The target is an RNA polymerase sigma factor 70 region 4 type 2 domain-containing protein from Pseudonocardiaceae. Sigma factors guide bacterial RNA polymerase to promoters. The binder is a nanobody, a single antibody domain that meets its target mainly through three loops, CDR1, CDR2 and CDR3. Nothing here has been tested at the bench: the structures, and every effect on binding, are a model's predictions.

Target sequence: MVAASPDQDVSMDLRRAMASLPPRQRAAVVLRYWEDLPITEVAQLLGCTEGTVKSQCAKALATLRGQVSVPVE

Starting nanobody sequence: QVQLQESGGGLVQPGGSLRLSCAASGSISSFNIMGWYRQAPGKQRELVAAIIITGITDYADSVKGRFTISRDNAKNTVYLQMNSLKPEDTAVYYCTANDLEEDIEYWGQGTQVTVSS

Co-folded model of the target and the binder:
């Protein structure tokens, strides 16, 4: 958390990529990684198992890996 | 087979209100996430609002404070109350429902909302 300030250009690319995800994948990733909630709490909030949270996050991260670019100038 | 049926669209004057409903049939359990997307002519489809089974909501910035999403889990139904409507809200509105364990997303056929003076 001390690393506090994300690169604004990378953040905008990530926001566009997040918007392309199915809602179920986006919700899992946002709760798990943006809100930094333990996987058990994410599962409770979404009404599913921890394994399902992991699966949805894995699918989302695979998609995001292909879409996010680091701006270089 | 799961089917989503939207209702409540129509023509309304700027500043007016509409309430959309979307009922899911063909499933006995509630969906983890239900929501609404919209698509205006010549634009990409965009998220309007989503609500998870425990009640947490998310809204597009353009509709915050004007639209309210809610759900009735017992009826497998999601609602969108749209207030202070603007011409830029004109679009086809699509209901969605997501089953996280089956990894399936269901879509409704869409209902037209037109905001015109």
């Amino acid at each position: 958390m001390v690393a506090a300030s994300p690169d604004q250009d990378v953040s905008m690319d990530l926001r566009r990529a997040m918007a392309s995800l199915p809602p179920r994948q986006r919700a899992a990733v946002v709760l798990r990684y943006w809100e930094d909630l333990p996987i058990t709490e994410v599962a409770q909030l979404l009404g599913c198992t921890e394994g399902t949270v992991k699966s949805q996050c894995a699918k989302a991260l695979a998609t995001l890996r292909g879409q996010v670019s680091v701006p270089v100038e | 087979q799961v089917q989503l049926q939207e209702s409540g669209g129509g023509l309304v004057q700027p500043g007016g209100s509409l309430r959309l409903s979307c009922a899911a049939s063909g499933s006995i359990s509630s969906f983890n996430i239900m929501g609404w997307y919209r698509q205006a002519p010549g634009k990409q489809r965009e998220l309007v609002a989503a609500i998870i089974i425990t009640g947490i909501t998310d809204y597009a910035d353009s509709v915050k404070g004007r639209f309210t999403i809610s759900r009735d889990n017992a009826k497998n139904t999601v609602y969108l109350q749209m207030n202070s409507l603007k011409p830029e809200d004109t679009a086809v509105y699509y209901c969605t429902a997501n089953d996280l364990e089956e990894d399936i997303e269901y879509w409704g056929q869409g209902t037209q909302v037109t905001v015109s003076s």

Residues are numbered sequentially along each chain. The starting nanobody sits across helical and loop segments of the target. In CDR1, N32 hydrogen-bonds to the backbone of the target's L46 and G47, while I33 rests against P23 and R24. In CDR2, I52 and I53 meet L46, and T54 and I56 meet L45; T54 also hydrogen-bonds to the L45 backbone. CDR3 supplies the rest. N98 lies against P23 and R24 and hydrogen-bonds to R24. L100 touches R24 and L46, and its backbone hydrogen-bonds to Q56. E101 meets T52, and D103 forms salt bridges with R24 and K59 and a hydrogen bond to Q56. The framework residue Y37 adds a contact with P23. This design is the first parent sequence.

## Trial 1: N98L

In the model, N98L renders the binder less sticky toward the target. Position 98 is in CDR3, where the parent's asparagine touches P23 and R24 and hydrogen-bonds to R24. Leucine keeps the touch but loses the hydrogen bond, since its side chain is purely hydrophobic. I33 gains a contact with L46 and E105 a salt bridge with R24, yet these apparently do not compensate. The parent sequence stays.

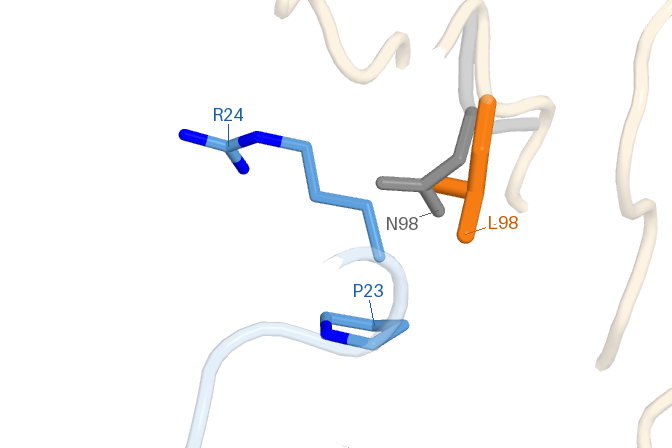
Close-up of N98L, with the old side chain in gray, the new one in orange and the target's P23 and R24 in blue. Dashes in these pictures mark polar contacts in a single prediction; the text follows the consensus of the predictions, so the two can differ.

## Trial 2: I33F

If the binder is given I33F, it will likely bind the target much worse. In CDR1, the parent's I33 lies against P23 and R24. With phenylalanine there, the model no longer settles on a trustworthy placement, so no new contacts can be read. A plausible reason is size: the aromatic ring is bulkier than isoleucine and may not fit the same space. The parent sequence is unchanged.

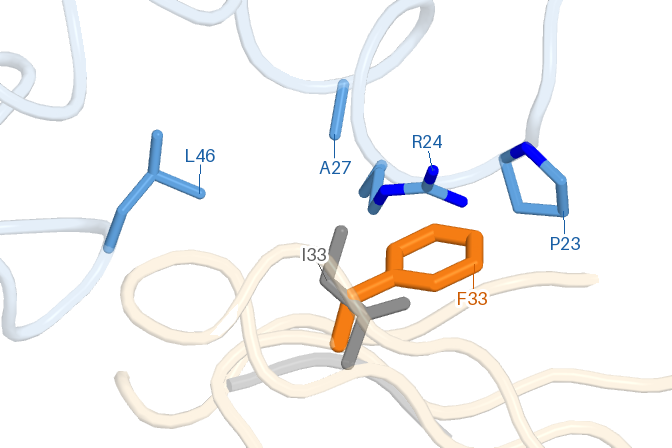
Close-up of I33F beside the target's P23, R24, A27 and L46.

## Trial 3: E101Q

Honestly, the E101Q mutant looks like a wash, as far as the model can tell. E101, in CDR3, rests against the target's T52, and glutamine leaves only a marginal contact there. The two side chains are similar in size but only glutamate is charged, so the negative charge at this position probably contributes little. With no predicted gain, the mutation is not carried forward.

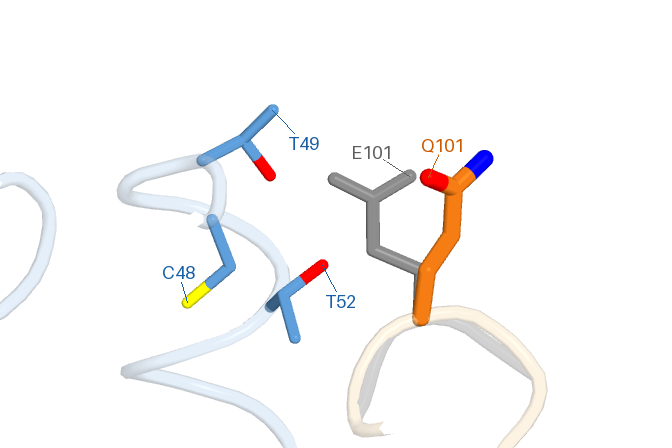
Close-up of E101Q beside the target's C48, T49 and T52.

## Trial 4: N98Y

Provided N98Y is present, the binder's hold on the target is predicted to loosen greatly. The mutation returns to the CDR3 position that touches P23 and R24 and hydrogen-bonds to R24. Tyrosine can also form hydrogen bonds, but the model finds no dependable pose for it. Its much larger side chain may be too big for the space that asparagine occupies. The parent sequence stays in place.

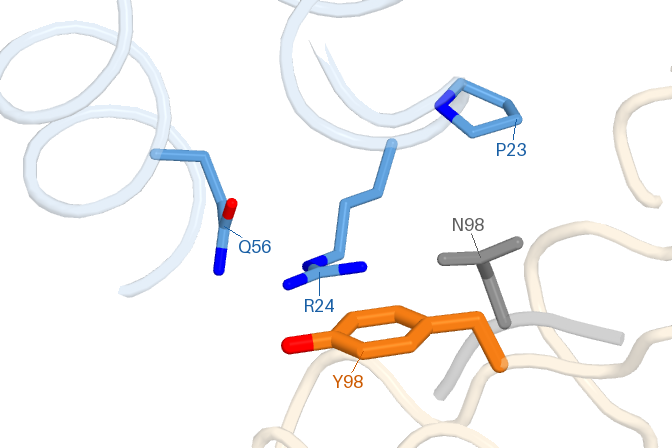
Close-up of N98Y beside the target's P23, R24 and Q56.

## Trial 5: I56W

I56W is predicted to weaken binding to the target. In CDR2, the parent's I56 sits against L45. Tryptophan leaves that residue and lies instead against A27, V30 and L31. The new contacts are hydrophobic and more numerous, so the list of contacts does not explain the loss; the extra bulk may carry a cost that it does not show. The parent sequence is kept.

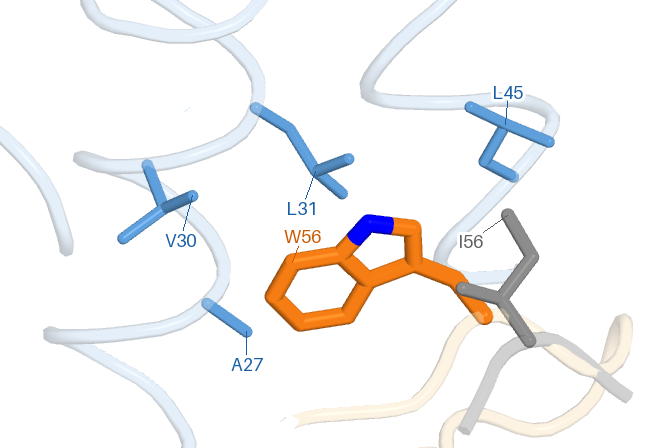
Close-up of I56W beside the target's A27, V30, L31 and L45.

## Trial 6: E105N

For binding to the target, E105N is predicted to be harmful, and by a wide margin. E105 lies late in CDR3 and makes only slight contact with P22, P23 and R24. Once asparagine replaces it, the model cannot place the interface with confidence. Asparagine is neutral, so the likeliest reason is the loss of a negative charge close to the positively charged R24. The parent sequence remains as it was.

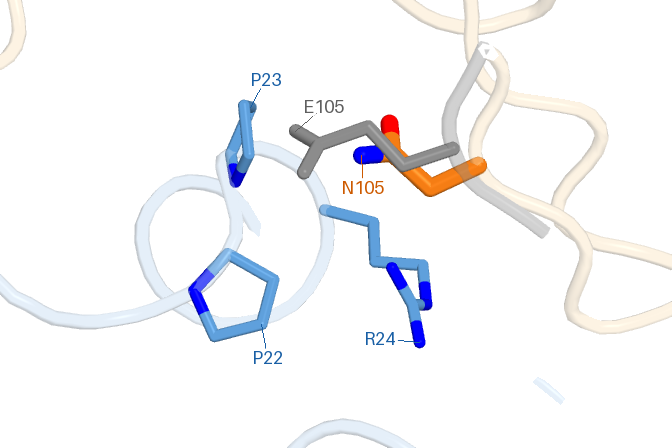
Close-up of E105N beside the target's P22, P23 and R24.

## Trial 7: I56P/D99E/E101D/I104V

In the computed complex, I56P/D99E/E101D/I104V renders the binder less sticky toward the target. P56, in CDR2, loses the contact with L45. In CDR3, E99 and V104 lose the faint touches on R24 that D99 and I104 have, while D101 exchanges packing on T52 for a hydrogen bond to it and a new contact with C48. The lost hydrophobic contact at 56 may outweigh that gain, but the four changes are not separated. The parent sequence stands.

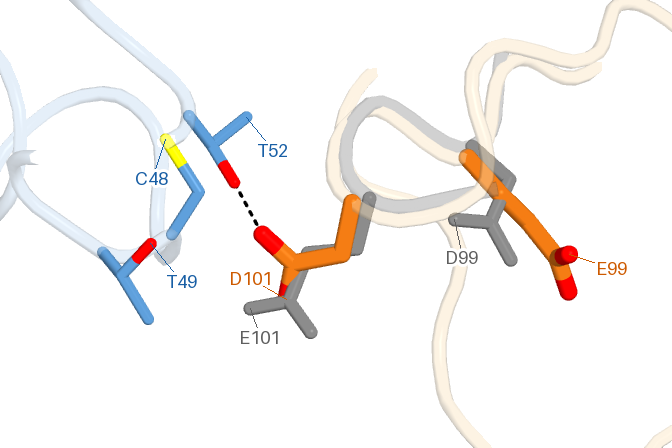
Close-up of E101D and D99E beside the target's C48, T49 and T52.

## Trial 8: I33L/I56D/E101N/I104F

If the binder is given I33L/I56D/E101N/I104F, it will likely bind the target far worse. In the parent, I33 meets P23 and R24, I56 meets L45, E101 meets T52, and I104 just reaches R24. None of the replacements has a reliable pose. One candidate cause is I56D, which puts a charge where a hydrophobic residue faces leucine, though the trial cannot single it out. The parent sequence is retained.

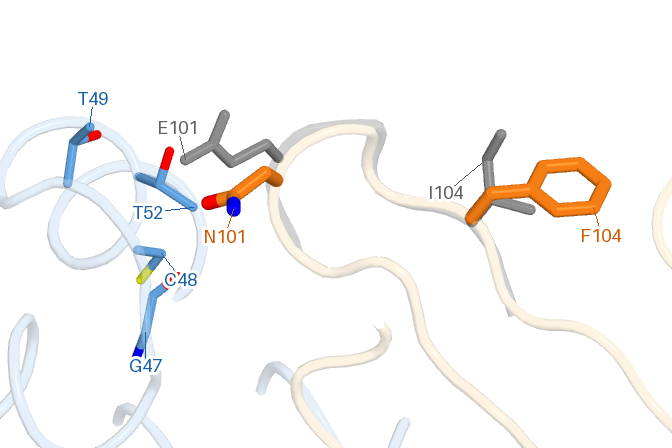
Close-up of E101N and I104F, laid onto the earlier design's pose, beside the target's G47, C48, T49 and T52.

## Trial 9: N98W/D99W/L100W/D103E

Honestly, the N98W/D99W/L100W/D103E mutant looks like a large step backward in the predictions. All four positions are in CDR3. The parent's N98 and L100 both contact R24, D99 grazes it, and D103 forms salt bridges with R24 and K59. D103E keeps the negative charge, but three tryptophans add a great deal of bulk nearby, which may be why the model finds no convincing arrangement. No single change can be blamed, and the parent sequence stays.

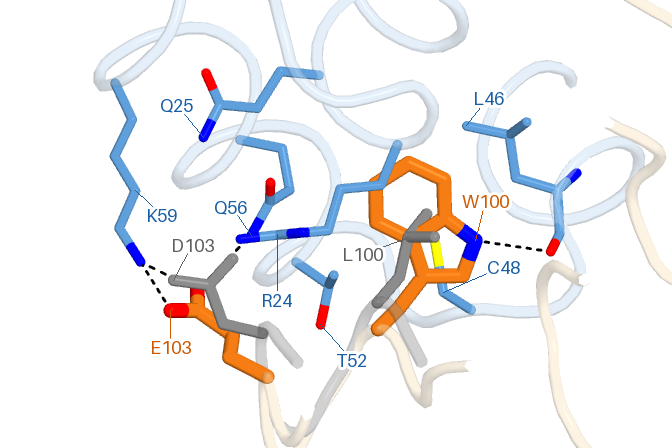
Close-up of L100W and D103E beside the target's R24, Q25, L46, C48, T52, Q56 and K59.

## Trial 10: I33W/N98S/L100V/I104P

Provided I33W/N98S/L100V/I104P is present, the binder's hold on the target is expected to loosen severely. I33W enlarges the CDR1 residue that faces P23 and R24. In CDR3, N98S and L100V shorten two side chains that touch R24, and I104P replaces one that barely reaches it. No trustworthy pose results. The bulk of W33 is a possible cause, but the combination leaves this open. The parent sequence is not replaced.

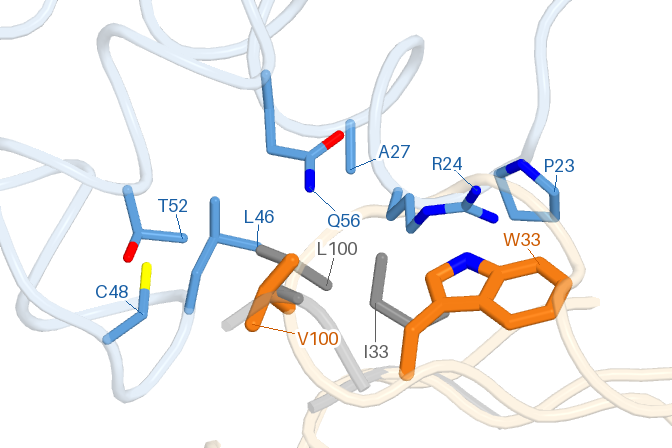
Close-up of L100V and I33W, laid onto the earlier design's pose, beside the target's P23, R24, A27, L46, C48, T52 and Q56.

## Trial 11: N98M/L100H/E101I/D103Y

N98M/L100H/E101I/D103Y is predicted to weaken binding to the target dramatically. These CDR3 changes affect the contacts with R24 made by N98, L100 and D103, and the contact between E101 and T52. The model gives no dependable pose. D103Y removes the negative charge that pairs with R24 and K59, a likely contributor, although its share cannot be separated from the others. The parent sequence is still the starting design.

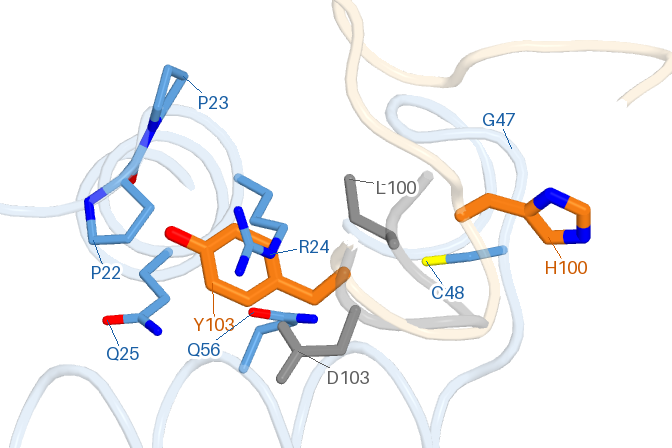
Close-up of D103Y and L100H, laid onto the earlier design's pose, beside the target's P22, P23, R24, Q25, G47, C48 and Q56.

## Trial 12: I33L/N98D/L100F/E105D

For binding to the target, I33L/N98D/L100F/E105D is predicted to be beneficial, and strongly so. In CDR1, L33 keeps P23 and exchanges R24 for A27. In CDR3, D98 still touches P23 and R24, and now forms a salt bridge with R24 and a hydrogen bond to its backbone. F100 keeps R24 and L46 and extends to C48, T52 and Q56. D105 turns a slight contact into firm packing on P23 and R24, with a salt bridge to R24. The framework residue W107 also gains P23.

Added negative charge around R24 and a larger aromatic surface plausibly account for the gain, but the four mutations arrive together and none can claim it alone. This design becomes the parent sequence.

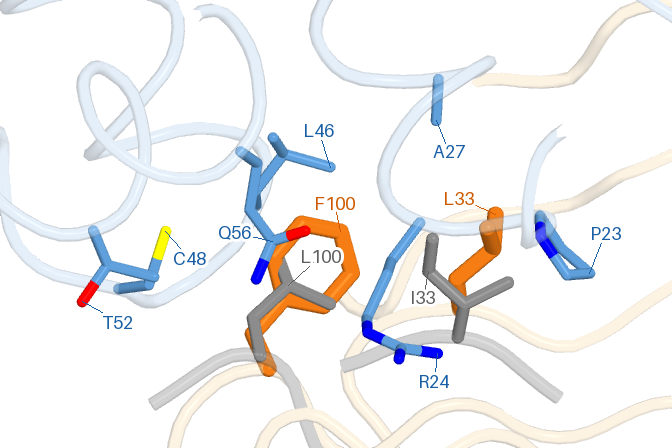
Close-up of L100F and I33L beside the target's P23, R24, A27, L46, C48, T52 and Q56.

## Trial 13: I52T

In the model, I52T renders the binder stickier toward the target. In the new parent, I52 in CDR2 lies against L45 and L46. Threonine still packs on L46 and adds a hydrogen bond to the backbone of L45. It is smaller and more polar than isoleucine, so the likely benefit is a polar contact gained without giving up all the hydrophobic one. As a single change, it takes the credit itself, and it is carried into the parent sequence.

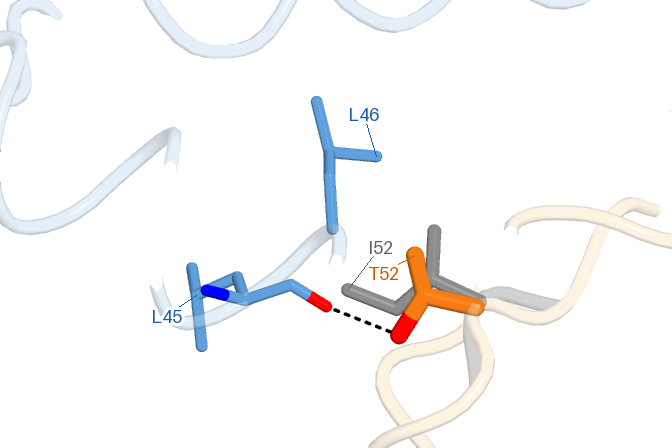
Close-up of I52T beside the target's L45 and L46.

## Trial 14: I56L/D58G/D98V/D103G

If the binder is given I56L/D58G/D98V/D103G, it will likely bind the target much worse. V98 still touches P23 and R24 but has no salt bridge or hydrogen bond. G103 loses the salt bridges with R24 and K59 and the hydrogen bond to Q56. In CDR2, L56 only grazes L45 and L31, and G58 loses a faint touch on V30. L33 also lets go of P23 and A27, while D105 gains a hydrogen bond to the R24 backbone. Losing two acids beside basic residues is the likeliest cause, though the changes are combined. The parent sequence holds.

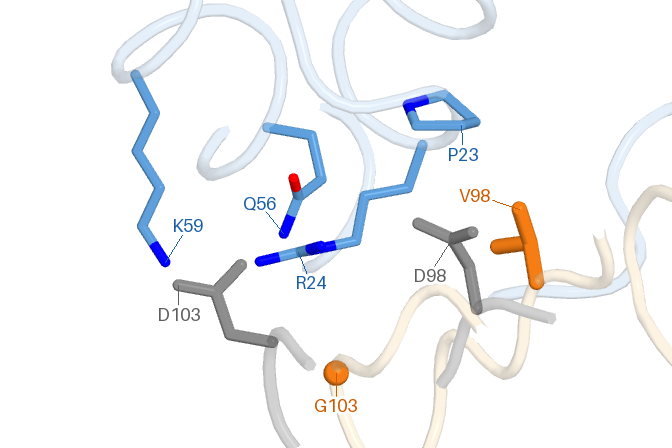
Close-up of D98V and D103G beside the target's P23, R24, Q56 and K59.

## Trial 15: I53T/T96Y/D98W/D103Y

Honestly, the I53T/T96Y/D98W/D103Y mutant looks like a major step backward, on the model's evidence. In the parent, I53 in CDR2 lightly touches L45, L46 and G47. In CDR3, T96 rests on P23, while D98 and D103 form salt bridges with R24. The model places none of the replacements reliably. Two aromatic residues in place of two acids remove charge and add bulk, either of which could be responsible. The parent sequence is kept.

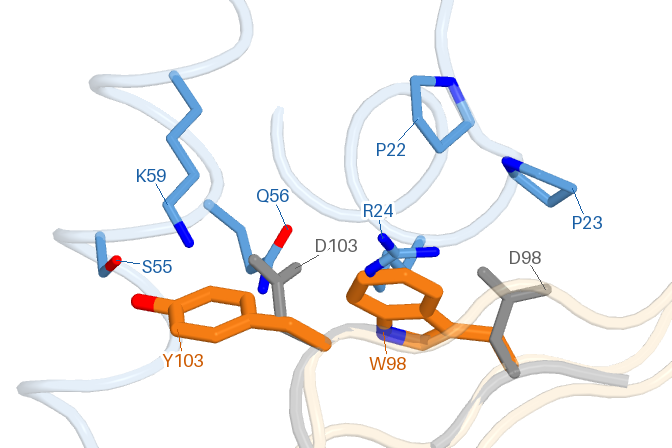
Close-up of D103Y and D98W, laid onto the earlier design's pose, beside the target's P22, P23, R24, S55, Q56 and K59.

## Trial 16: D105N

Provided D105N is present, the binder's hold on the target is predicted to loosen sharply. In CDR3, the parent's D105 packs on P23 and R24 and forms a salt bridge with R24. Asparagine is almost the same size but neutral; the salt bridge disappears and only slight contact remains. Because this is a single change, it points to the negative charge as the feature that matters here. The parent sequence does not change.

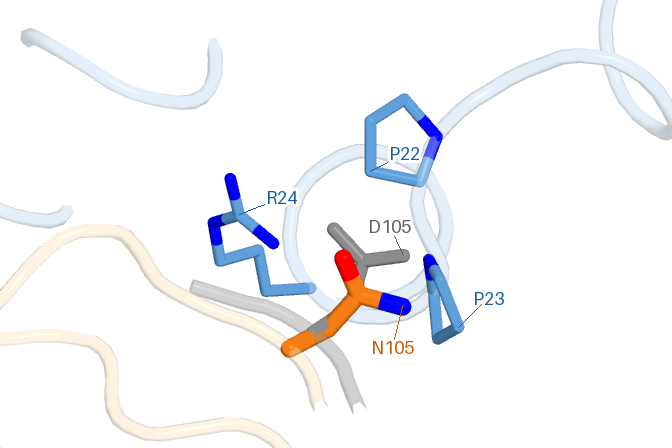
Close-up of D105N beside the target's P22, P23 and R24.

## Trial 17: I53L/D98N/D99P/F100M

I53L/D98N/D99P/F100M is predicted to weaken binding to the target by a large margin. N98 keeps P23 but loses R24 entirely, and M100 keeps R24 and C48 but loses L46, T52 and Q56. L53 and P99 lose their parents' faint touches. Elsewhere, T52 loses its packing on L46, T54 its packing on L45, and D103 its backbone hydrogen bond to R24. The missing charge at 98 and the missing ring at 100 are both plausible causes, not separable here. The parent sequence stays.

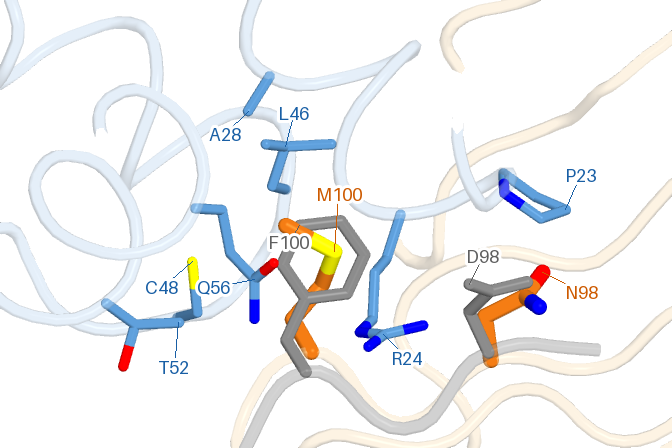
Close-up of F100M and D98N beside the target's P23, R24, A28, L46, C48, T52 and Q56.

## Trial 18: D58L/F100I/E102L/D105E

For binding to the target, D58L/F100I/E102L/D105E is predicted to be very harmful. Yet much of the interface survives. I100 loses only L46 among the residues F100 touches, E105 keeps the salt bridge with R24 and the contact with P23, and L58 in CDR2 gains A27. Position 102 has no steady contact before or after. These modest shifts do not explain so large a drop, and the cause remains open. The parent sequence is retained.

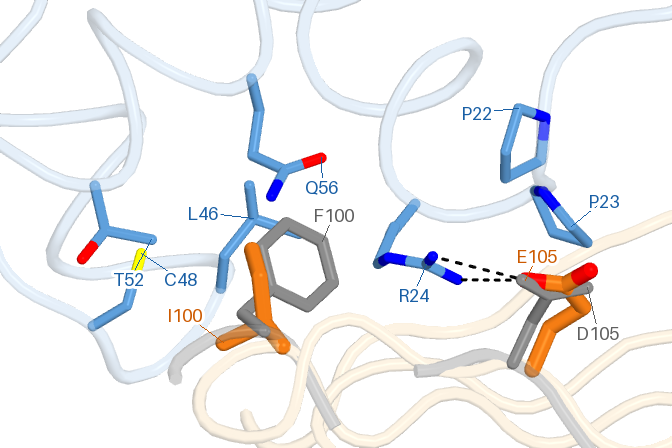
Close-up of F100I and D105E beside the target's P22, P23, R24, L46, C48, T52 and Q56.

## Trial 19: T52I/D58E/D98A/F100Q

In the computed model, T52I/D58E/D98A/F100Q renders the binder far less sticky toward the target. T52I restores the earlier isoleucine in CDR2, and D58E keeps its charge. In CDR3, D98A removes the acid that pairs with R24, and F100Q replaces the ring that spans R24, L46, C48, T52 and Q56. No reliable pose emerges. Losing that charge and that aromatic surface may both contribute, but the trial cannot divide the effect. The parent sequence stands.

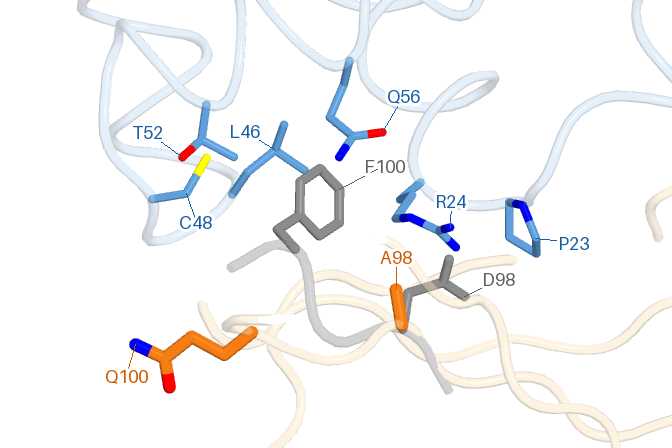
Close-up of F100Q and D98A, laid onto the earlier design's pose, beside the target's P23, R24, L46, C48, T52 and Q56.

## The best design and what the target wants

The best design overall is the one reached with I52T in trial 13. It differs from the start by I33L, I52T, N98D, L100F and E105D, and is predicted to bind far better.

Final nanobody sequence: QVQLQESGGGLVQPGGSLRLSCAASGSISSFNLMGWYRQAPGKQRELVAAITITGITDYADSVKGRFTISRDNAKNTVYLQMNSLKPEDTAVYYCTADDFEEDIDYWGQGTQVTVSS

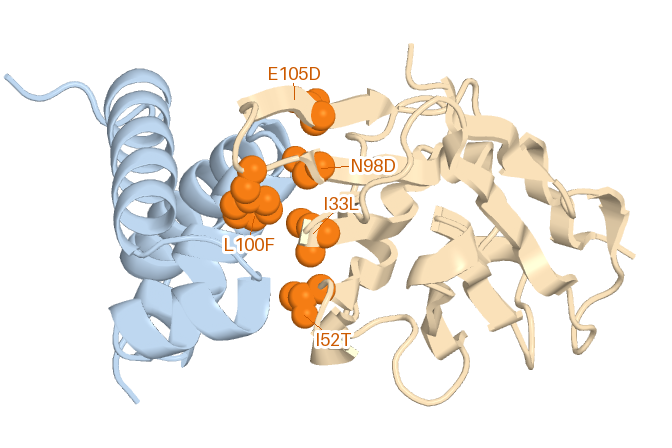
The whole final complex, with the target in pale blue, the binder in pale orange and the side chains that differ from the start as orange spheres.

The predictions favor a binder that surrounds the target's R24 with acids. In the final design, D98, D103 and D105 all form salt bridges with it, and D103 also reaches K59. The evidence is firmest at 105, where asparagine alone is costly in both parents. At 98, aspartate belongs to the best design, and leucine or tyrosine alone does worse than asparagine; the benefit of aspartate itself is never isolated. At 103, every replacement comes in a losing combination, so keeping aspartate is sensible rather than proven.

Position 100 seems to suit a large hydrophobic side chain, and phenylalanine covers the most target surface, from R24 and L46 to C48, T52 and Q56. Its value, too, is inferred from combinations. Position 33 favors a mid-sized aliphatic residue against P23 and A27: phenylalanine alone is harmful, and tryptophan appears only in a failing group.

In CDR2, the L45 and L46 stretch favors threonine at 52, which combines a hydrogen bond with packing, and isoleucine at 56, where tryptophan alone is worse. N32 and T54 also hydrogen-bond to backbone in this stretch; neither is varied, so preserving them is the cautious choice. Position 101 appears tolerant, at least of glutamine.

What to avoid, then, is neutralizing the acids near R24, placing bulky aromatics at 33 or 98, and assuming that more contacts mean a tighter predicted hold.